# Side-chain swaps in a minibinder against a bacterial cupin

The starting design is a 65-residue minibinder that lays its second and third helices across the strands of a bacterial Cupin type-2 domain-containing protein.

Target: MQFSCQEVNHCMIHFNDSERPFKEGDCGPKYLGSDSHSEWGVLVLKPGQGSRLYGRHFHKVVAETFYILEGSVHFWIEGKEFEGRVGDIVTVEPHEKHWLENRGDGDFRAVFIKVPFDPTDRHPF

Starting design: MTQEERVEEYLKSNPRARRMYEAFTKQYNKRAKASGKKLTKKDRKSFRQKMIQIILIAKEQEEQQ

A model of the two together, with the target as the first chain:
Amino acid sequence: MQFSCQEVNHCMIHFNDSERPFKEGDCGPKYLGSDSHSEWGVLVLKPGQGSRLYGRHFHKVVAETFYILEGSVHFWIEGKEFEGRVGDIVTVEPHEKHWLENRGDGDFRAVFIKVPFDPTDRHPF
Amino acid sequence: MTQEERVEEYLKSNPRARRMYEAFTKQYNKRAKASGKKLTKKDRKSFRQKMIQIILIAKEQEEQQ
Repeated sequence: MQFSCQEVNHCMIHFNDSERPFKEGDCGPKYLGSDSHSEWGVLVLKPGQGSRLYGRHFHKVVAETFYILEGSVHFWIEGKEFEGRVGDIVTVEPHEKHWLENRGDGDFRAVFIKVPFDPTDRHPF
Repeated sequence: MTQEERVEEYLKSNPRARRMYEAFTKQYNKRAKASGKKLTKKDRKSFRQKMIQIILIAKEQEEQQ
């Protein structure tokens, strides 16, 4: 069996609800590892899932970098909007307000890394 | 073949994966240093282990297509 969010972290149960918003800064994430300098995981969004309504935020010190594995996602970062697709690398820098939304008809999947390690560095807007 | 050898082989043959590895490494080095926390040899080894797992996930996802 291949690695999948459903088998590693029970938070993946939330992805079956297509109307569910992000619940936190990396809403819809499964965190798979961390140390004193970074944390990383996989983000999966079903069609319609995202952080536009309830998960809009920025970080004061943390940069978050995504590498897209499957599907597409709409990025909003400081007023700029674009679609991310398989193979794209997107970095959200500190102080950049952002949200994501899967506006496609299939699942979106990405790996991400957050650096430095500061799990409380999440500031809604 | 070790996980590290599988990662090296995959990076050789996959420019997108190499670009991802380079981007994640750049952010790690830049931001970990900016945090004011010391970046030790142990920390760099831990990051390398994380990157191995991330790259294997990416490889497995590509192979399912």

On binder helix 2, F24 rests against target T65, F66, Y67, V111, F112 and I113, while R31 forms a salt bridge with target E93. On helix 3, K50 pairs with target D35, and Q53, I54 and I57 gather around target W40. Binder Y28, L39 and D43 meet target H37 in a loop.

All structures and binding effects here are computed, not measured. Each design modifies the template, meaning the best design so far. Residues belong to the binder unless marked as the target's.

## Design 1

Classify the effect of R16M on interface affinity: enhancing, neutral, or detrimental?

Prediction: Neutral. On helix 2, methionine lies against target G87 just as arginine does, suggesting that this contact needs no positive charge. The template keeps R16.

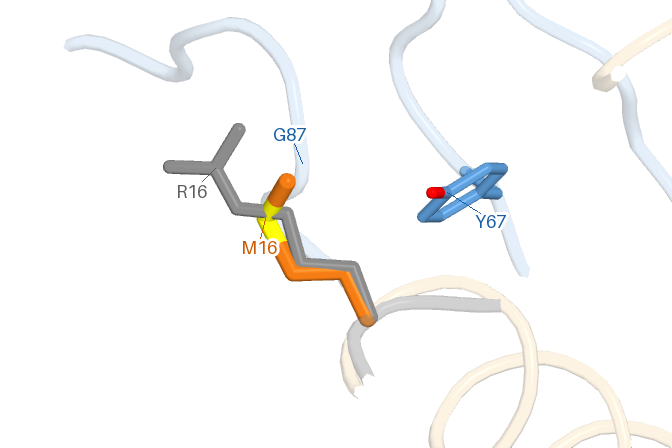
R16M near target Y67 and G87, with the old side chain gray, the new one orange and target residues blue. Each close-up shows one of several predicted models, with close polar atoms joined by dashes; some don't hold up in repeat predictions, and the text doesn't count them.

## Design 2

True or false: K50R would cost the binder some of its binding to the target.

Prediction: False; binding is retained. Arginine stays against target W40 but loses lysine's salt bridge to target D35. A new hydrogen bond from D43 to target S36 may compensate. K50 stays.

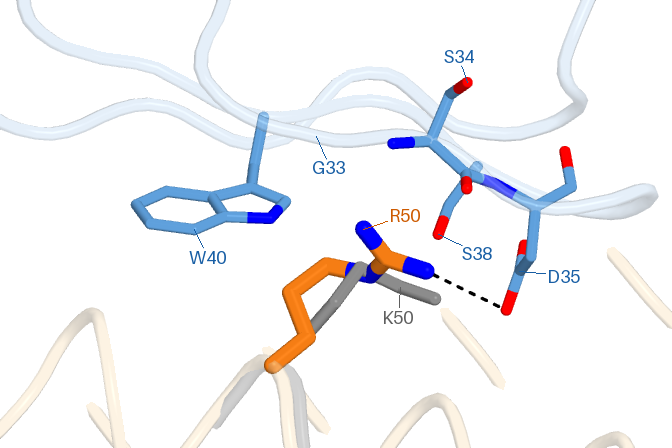
K50R with target D35, S38 and W40.

## Design 3

Suppose R31Y were present. Would this become a poorer binder of the target?

Prediction: No, about as good as before. Tyrosine preserves the packing against target A63, P94 and V115, and replaces the salt bridge to target E93 with a hydrogen bond. The trade appears even, and the template is unchanged.

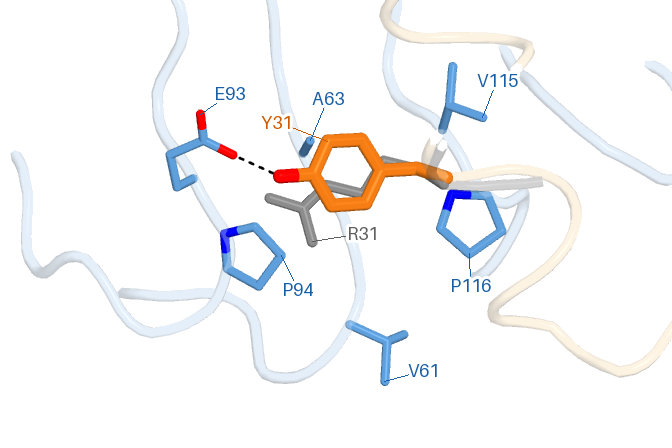
R31Y among target A63, E93, P94 and V115.

## Design 4

Is Q61A expected to be affinity-enhancing or affinity-reducing?

Prediction: Enhancing. Near the end of helix 3, alanine still touches target L69 but gives up glutamine's hydrogen bonds to target E70 and R109. Those bonds may not repay the cost of immobilizing a flexible side chain and stripping away its water. Q61A enters the template.

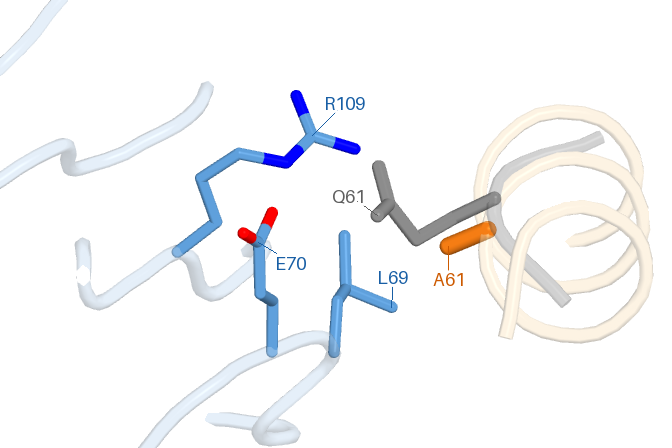
Q61A beside target L69, E70 and R109.

## Design 5

Do R16Y and Y28V together leave binding affinity intact?

Prediction: No, affinity drops. Y16 keeps arginine's contacts with target Y67 and G87. Farther along helix 2, V28 touches target V115 instead of target H37 and S38, and F47 loses target I113. Losing the long aromatic side chain at 28 is a plausible cause, though neither swap is tested alone. Both are discarded.

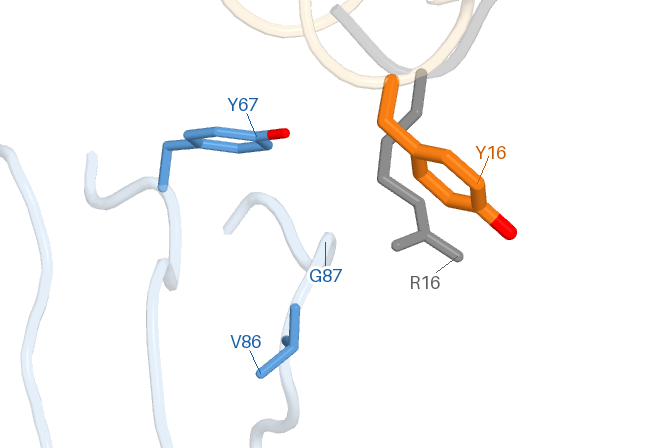
R16Y near target Y67, V86 and G87.

## Design 6

Classify the effect of R16L on affinity: enhancing, neutral, or detrimental?

Prediction: Detrimental. Leucine only grazes target Y67 and G87, where arginine rests against them. Since methionine was tolerated, poor fit seems likelier than lost charge as the reason. R16 remains.

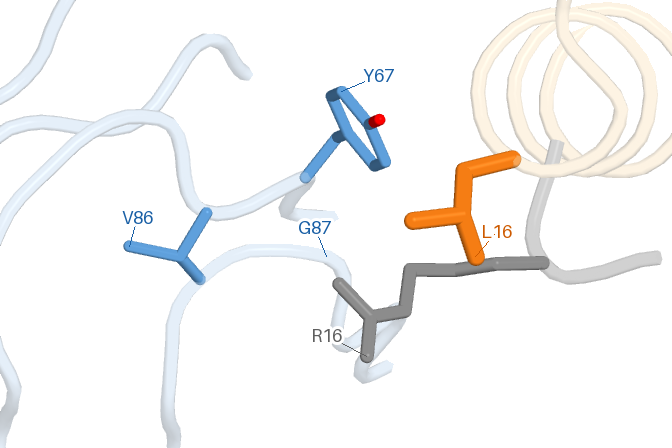
R16L beside target Y67, V86 and G87.

## Design 7

True or false: Q27Y with I57T would cost some binding.

Prediction: True, binding is lost. On helix 2, Y27 keeps target T91 and adds a hydrogen bond to target E93. The smaller, more polar T57 keeps target V111 but loses target W40. R31 and K50 also gain hydrogen bonds, to the target's V61 backbone and S38 respectively. Lost nonpolar packing may outweigh these gains, but the swaps' effects cannot be separated. Neither is kept.

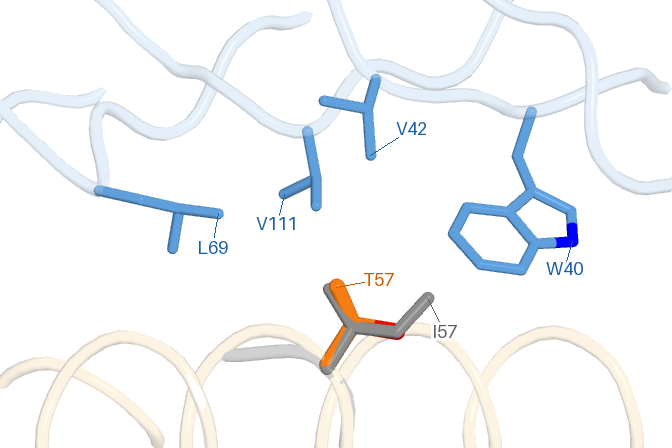
I57T with target W40, V42, L69 and V111.

## Design 8

Suppose R16T and S46L were present. Would this be a poorer binder?

Prediction: No, roughly as good. Threonine maintains contact with target Y67 and G87. On helix 3, leucine lacks serine's hydroxyl and loses the hydrogen bond to target D35, perhaps offset by a new one from K50 to target S38. The template stands.

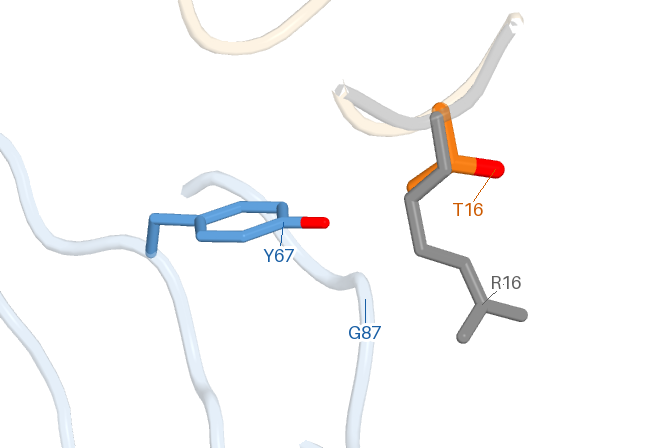
R16T near target Y67 and G87.

## Design 9

Is D43E with F47H expected to enhance or reduce affinity?

Prediction: It is expected to enhance it. Both sit on helix 3. The longer glutamate moves its hydrogen bond from target H37 to target S36 while still leaning on the histidine. H47 gives up phenylalanine's packing against target I113 and only skims target D35.

Meanwhile, Y28 gains hydrogen bonds to target D35 and, through its own backbone, target H37, and Q27 bonds to target E93. The pair may let the binder settle into a better polar network, though neither swap can claim the credit alone. Both join Q61A in the template.

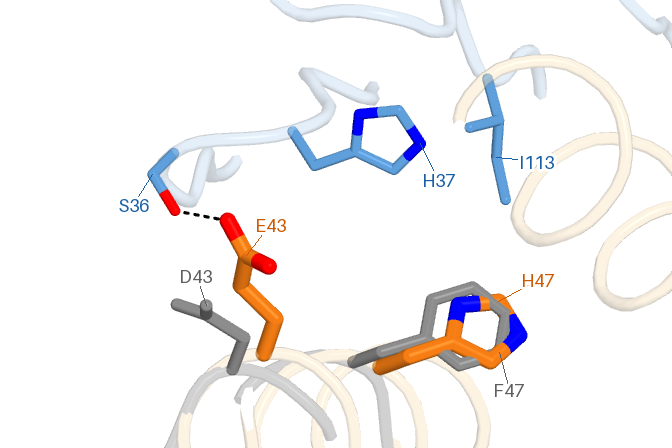
D43E and F47H with target S36, H37 and I113.

## Design 10

Does Q27N leave binding affinity intact?

Prediction: Yes, affinity is intact. Glutamine touches target T91 and hydrogen-bonds to target E93; the shorter asparagine bonds to target T65 and T91 instead, while F24 loses target F66. Either amide seems able to find polar partners here. Q27 stays.

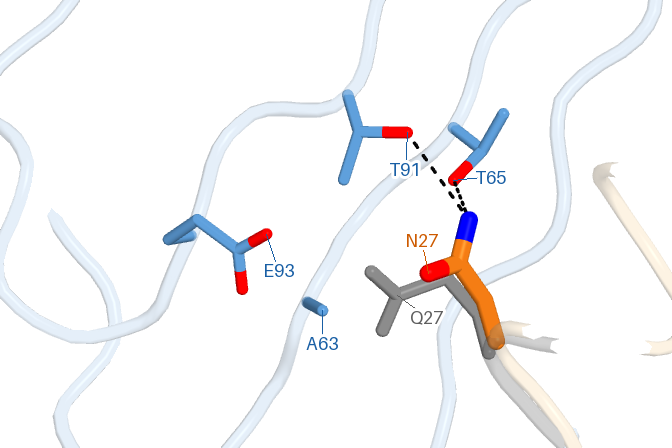
Q27N among target T65, T91 and E93.

## Design 11

Classify K37I: enhancing, neutral, or detrimental to affinity?

Prediction: Detrimental. In the loop between helices 2 and 3, either side chain touches target H37, so that contact does not explain the result. Elsewhere, Y28 loses its hydrogen bond to target D35, R31 leaves target P116 and I57 leaves target W40. A branched residue may reshape the loop and shift the helices. K37 is retained.

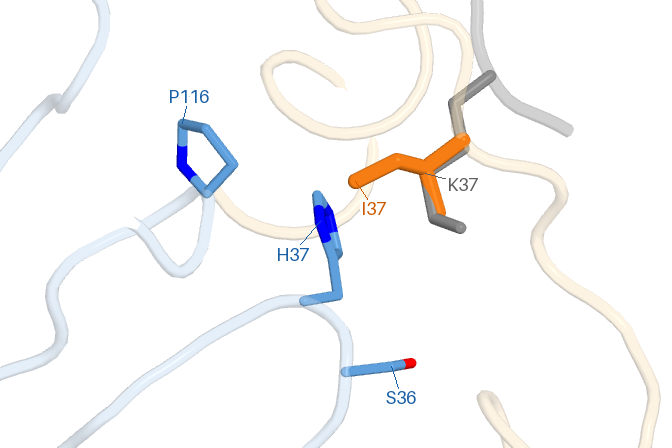
K37I near target S36, H37 and P116.

## Design 12

True or false: S46G with A58V would cost some binding.

Prediction: True, binding weakens. Glycine removes serine's hydrogen bond to target D35 and may loosen helix 3. Later in that helix, A58 hardly reaches the target, whereas valine meets target Y67, L69 and V111; E62 also gains a hydrogen bond to target Y67. Either flexibility or crowding could be responsible. The template takes neither swap.

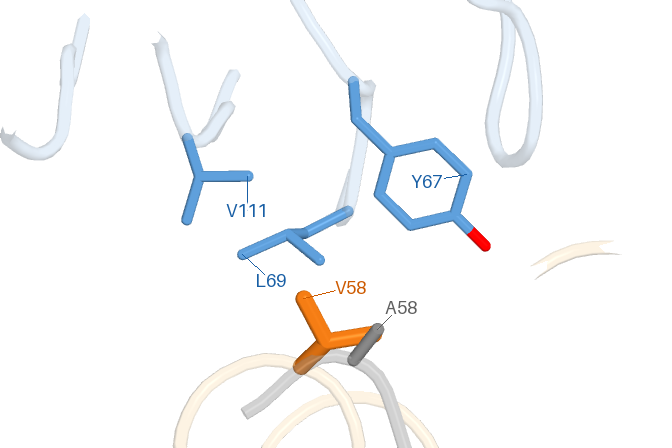
A58V beside target Y67, L69 and V111.

## Design 13

Suppose A32R were present. Would the binder hold its target less well?

Prediction: No, about equally well. This helix 2 position still touches target H37 and hydrogen-bonds to it through the backbone, which needs no particular side chain. Q27 loses target T91 and E93, and Y28 loses target V115, without evident cost. A32 stays.

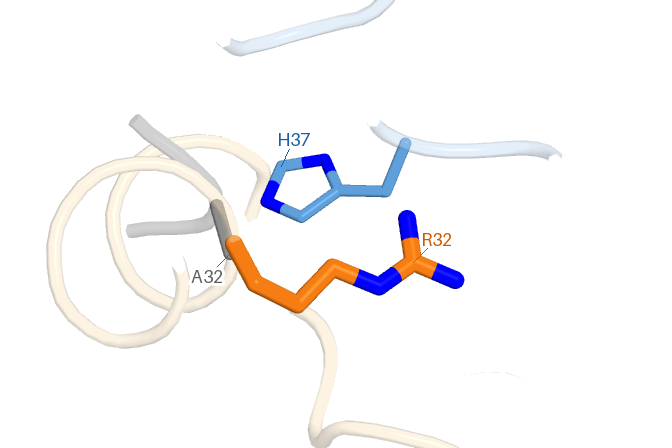
A32R next to target H37.

## Design 14

Is R16N expected to be affinity-enhancing or affinity-reducing?

Prediction: Neither. Asparagine keeps arginine's contact with target G87 and also touches target Y67. As with methionine and threonine, maintaining contact seems to matter more than charge. The template is unchanged.

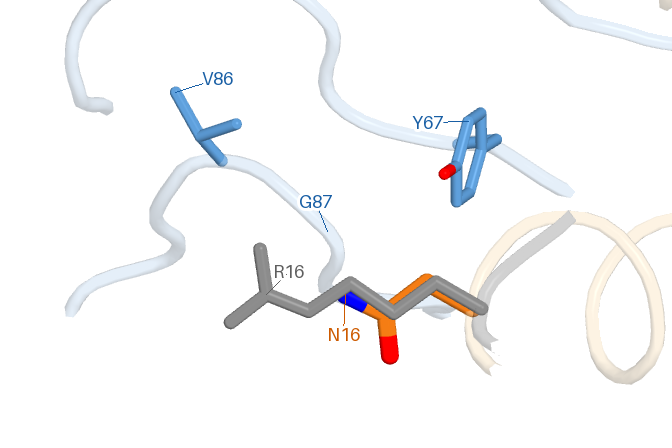
R16N with target Y67, V86 and G87.

## Design 15

Do F24V and I54V together leave affinity intact?

Prediction: No, affinity drops sharply. In the template, F24 spans target T65, F66, Y67, V111 and I113, and I54 meets target W40 and V111. Shrinking both probably hollows out the nonpolar center of the interface, but the variant cannot be placed reliably, so its contacts are unknown. Both swaps are dropped.

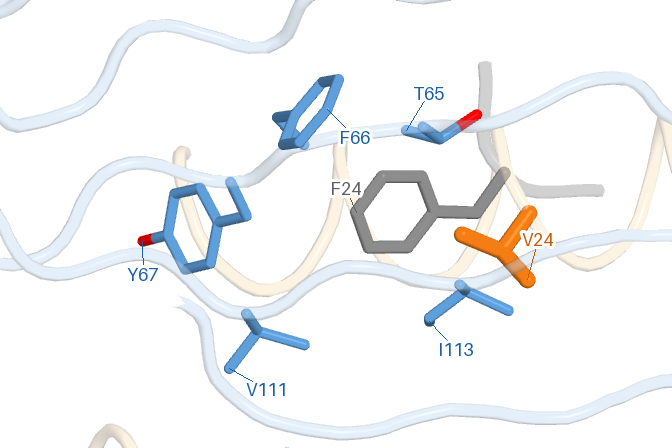
F24V with target T65, F66, Y67, V111 and I113.

## Design 16

Classify F24Q with M51Y: enhancing, neutral, or detrimental to affinity?

Prediction: Strongly detrimental. No dependable binding arrangement emerges. Glutamine substitutes a polar amide for the ring that covers the target's strands, while tyrosine adds bulk at a helix 3 position with no lasting target contact. Either could do the damage, and neither is kept.

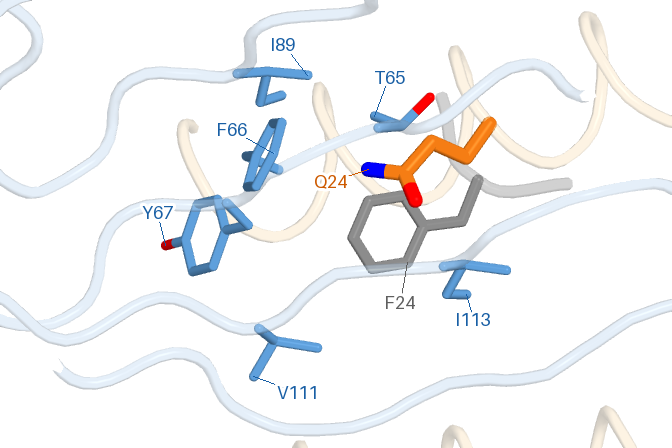
F24Q laid onto the template's pose, near target T65, Y67, V111 and I113.

## Design 17

True or false: M51V would cost some binding.

Prediction: True, and the loss is large. Neither methionine nor valine consistently touches the target, yet F24 loses target F66, Y67 and V111. M51 may brace the helices from within, positioning F24 in a way that shorter, branched valine cannot. The template keeps M51.

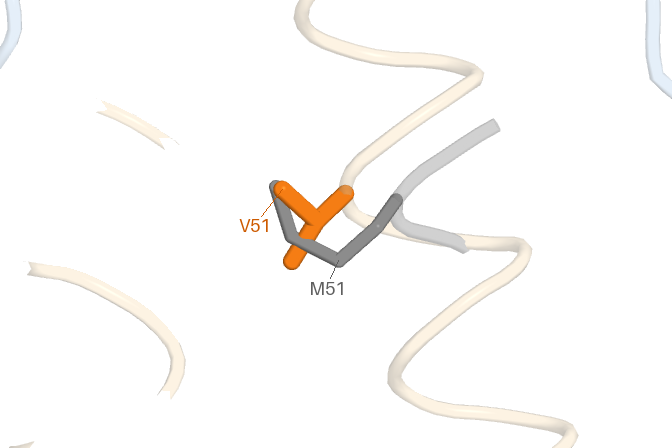
M51V, with no target residue close enough to be drawn.

## What this target wants

The best design overall is design 9, which carries D43E, F47H and Q61A. It is predicted to bind far better than the start, with a confidently modelled interface.

Final design: MTQEERVEEYLKSNPRARRMYEAFTKQYNKRAKASGKKLTKKERKSHRQKMIQIILIAKEAEEQQ

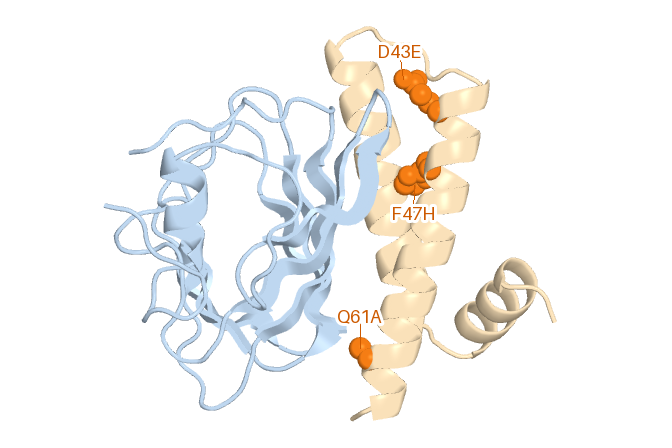
The final complex, with the target pale blue, the binder pale orange and the side chains from D43E, F47H and Q61A as orange spheres.

The predictions favor a nonpolar center: aromatic F24 over the target's strands, I54 and I57 against target W40, and M51 as a likely internal support. Around target D35 to S38, they favor a polar network of Y28, E43, S46 and K50, with H47 accompanying E43 and lysine retained at 37. Small alanine is preferred to glutamine at 61, while positions 16, 27, 31, 32 and 50 accept some alternatives without predicted gain.

The predictions disfavor R16L, K37I and especially M51V. Judging only from paired swaps, they also argue against shrinking F24, Y28, I54 or I57, and against combining S46G with A58V. Extra hydrogen bonds alone do not ensure better predicted binding, so each swap is best judged by what happens across the whole interface.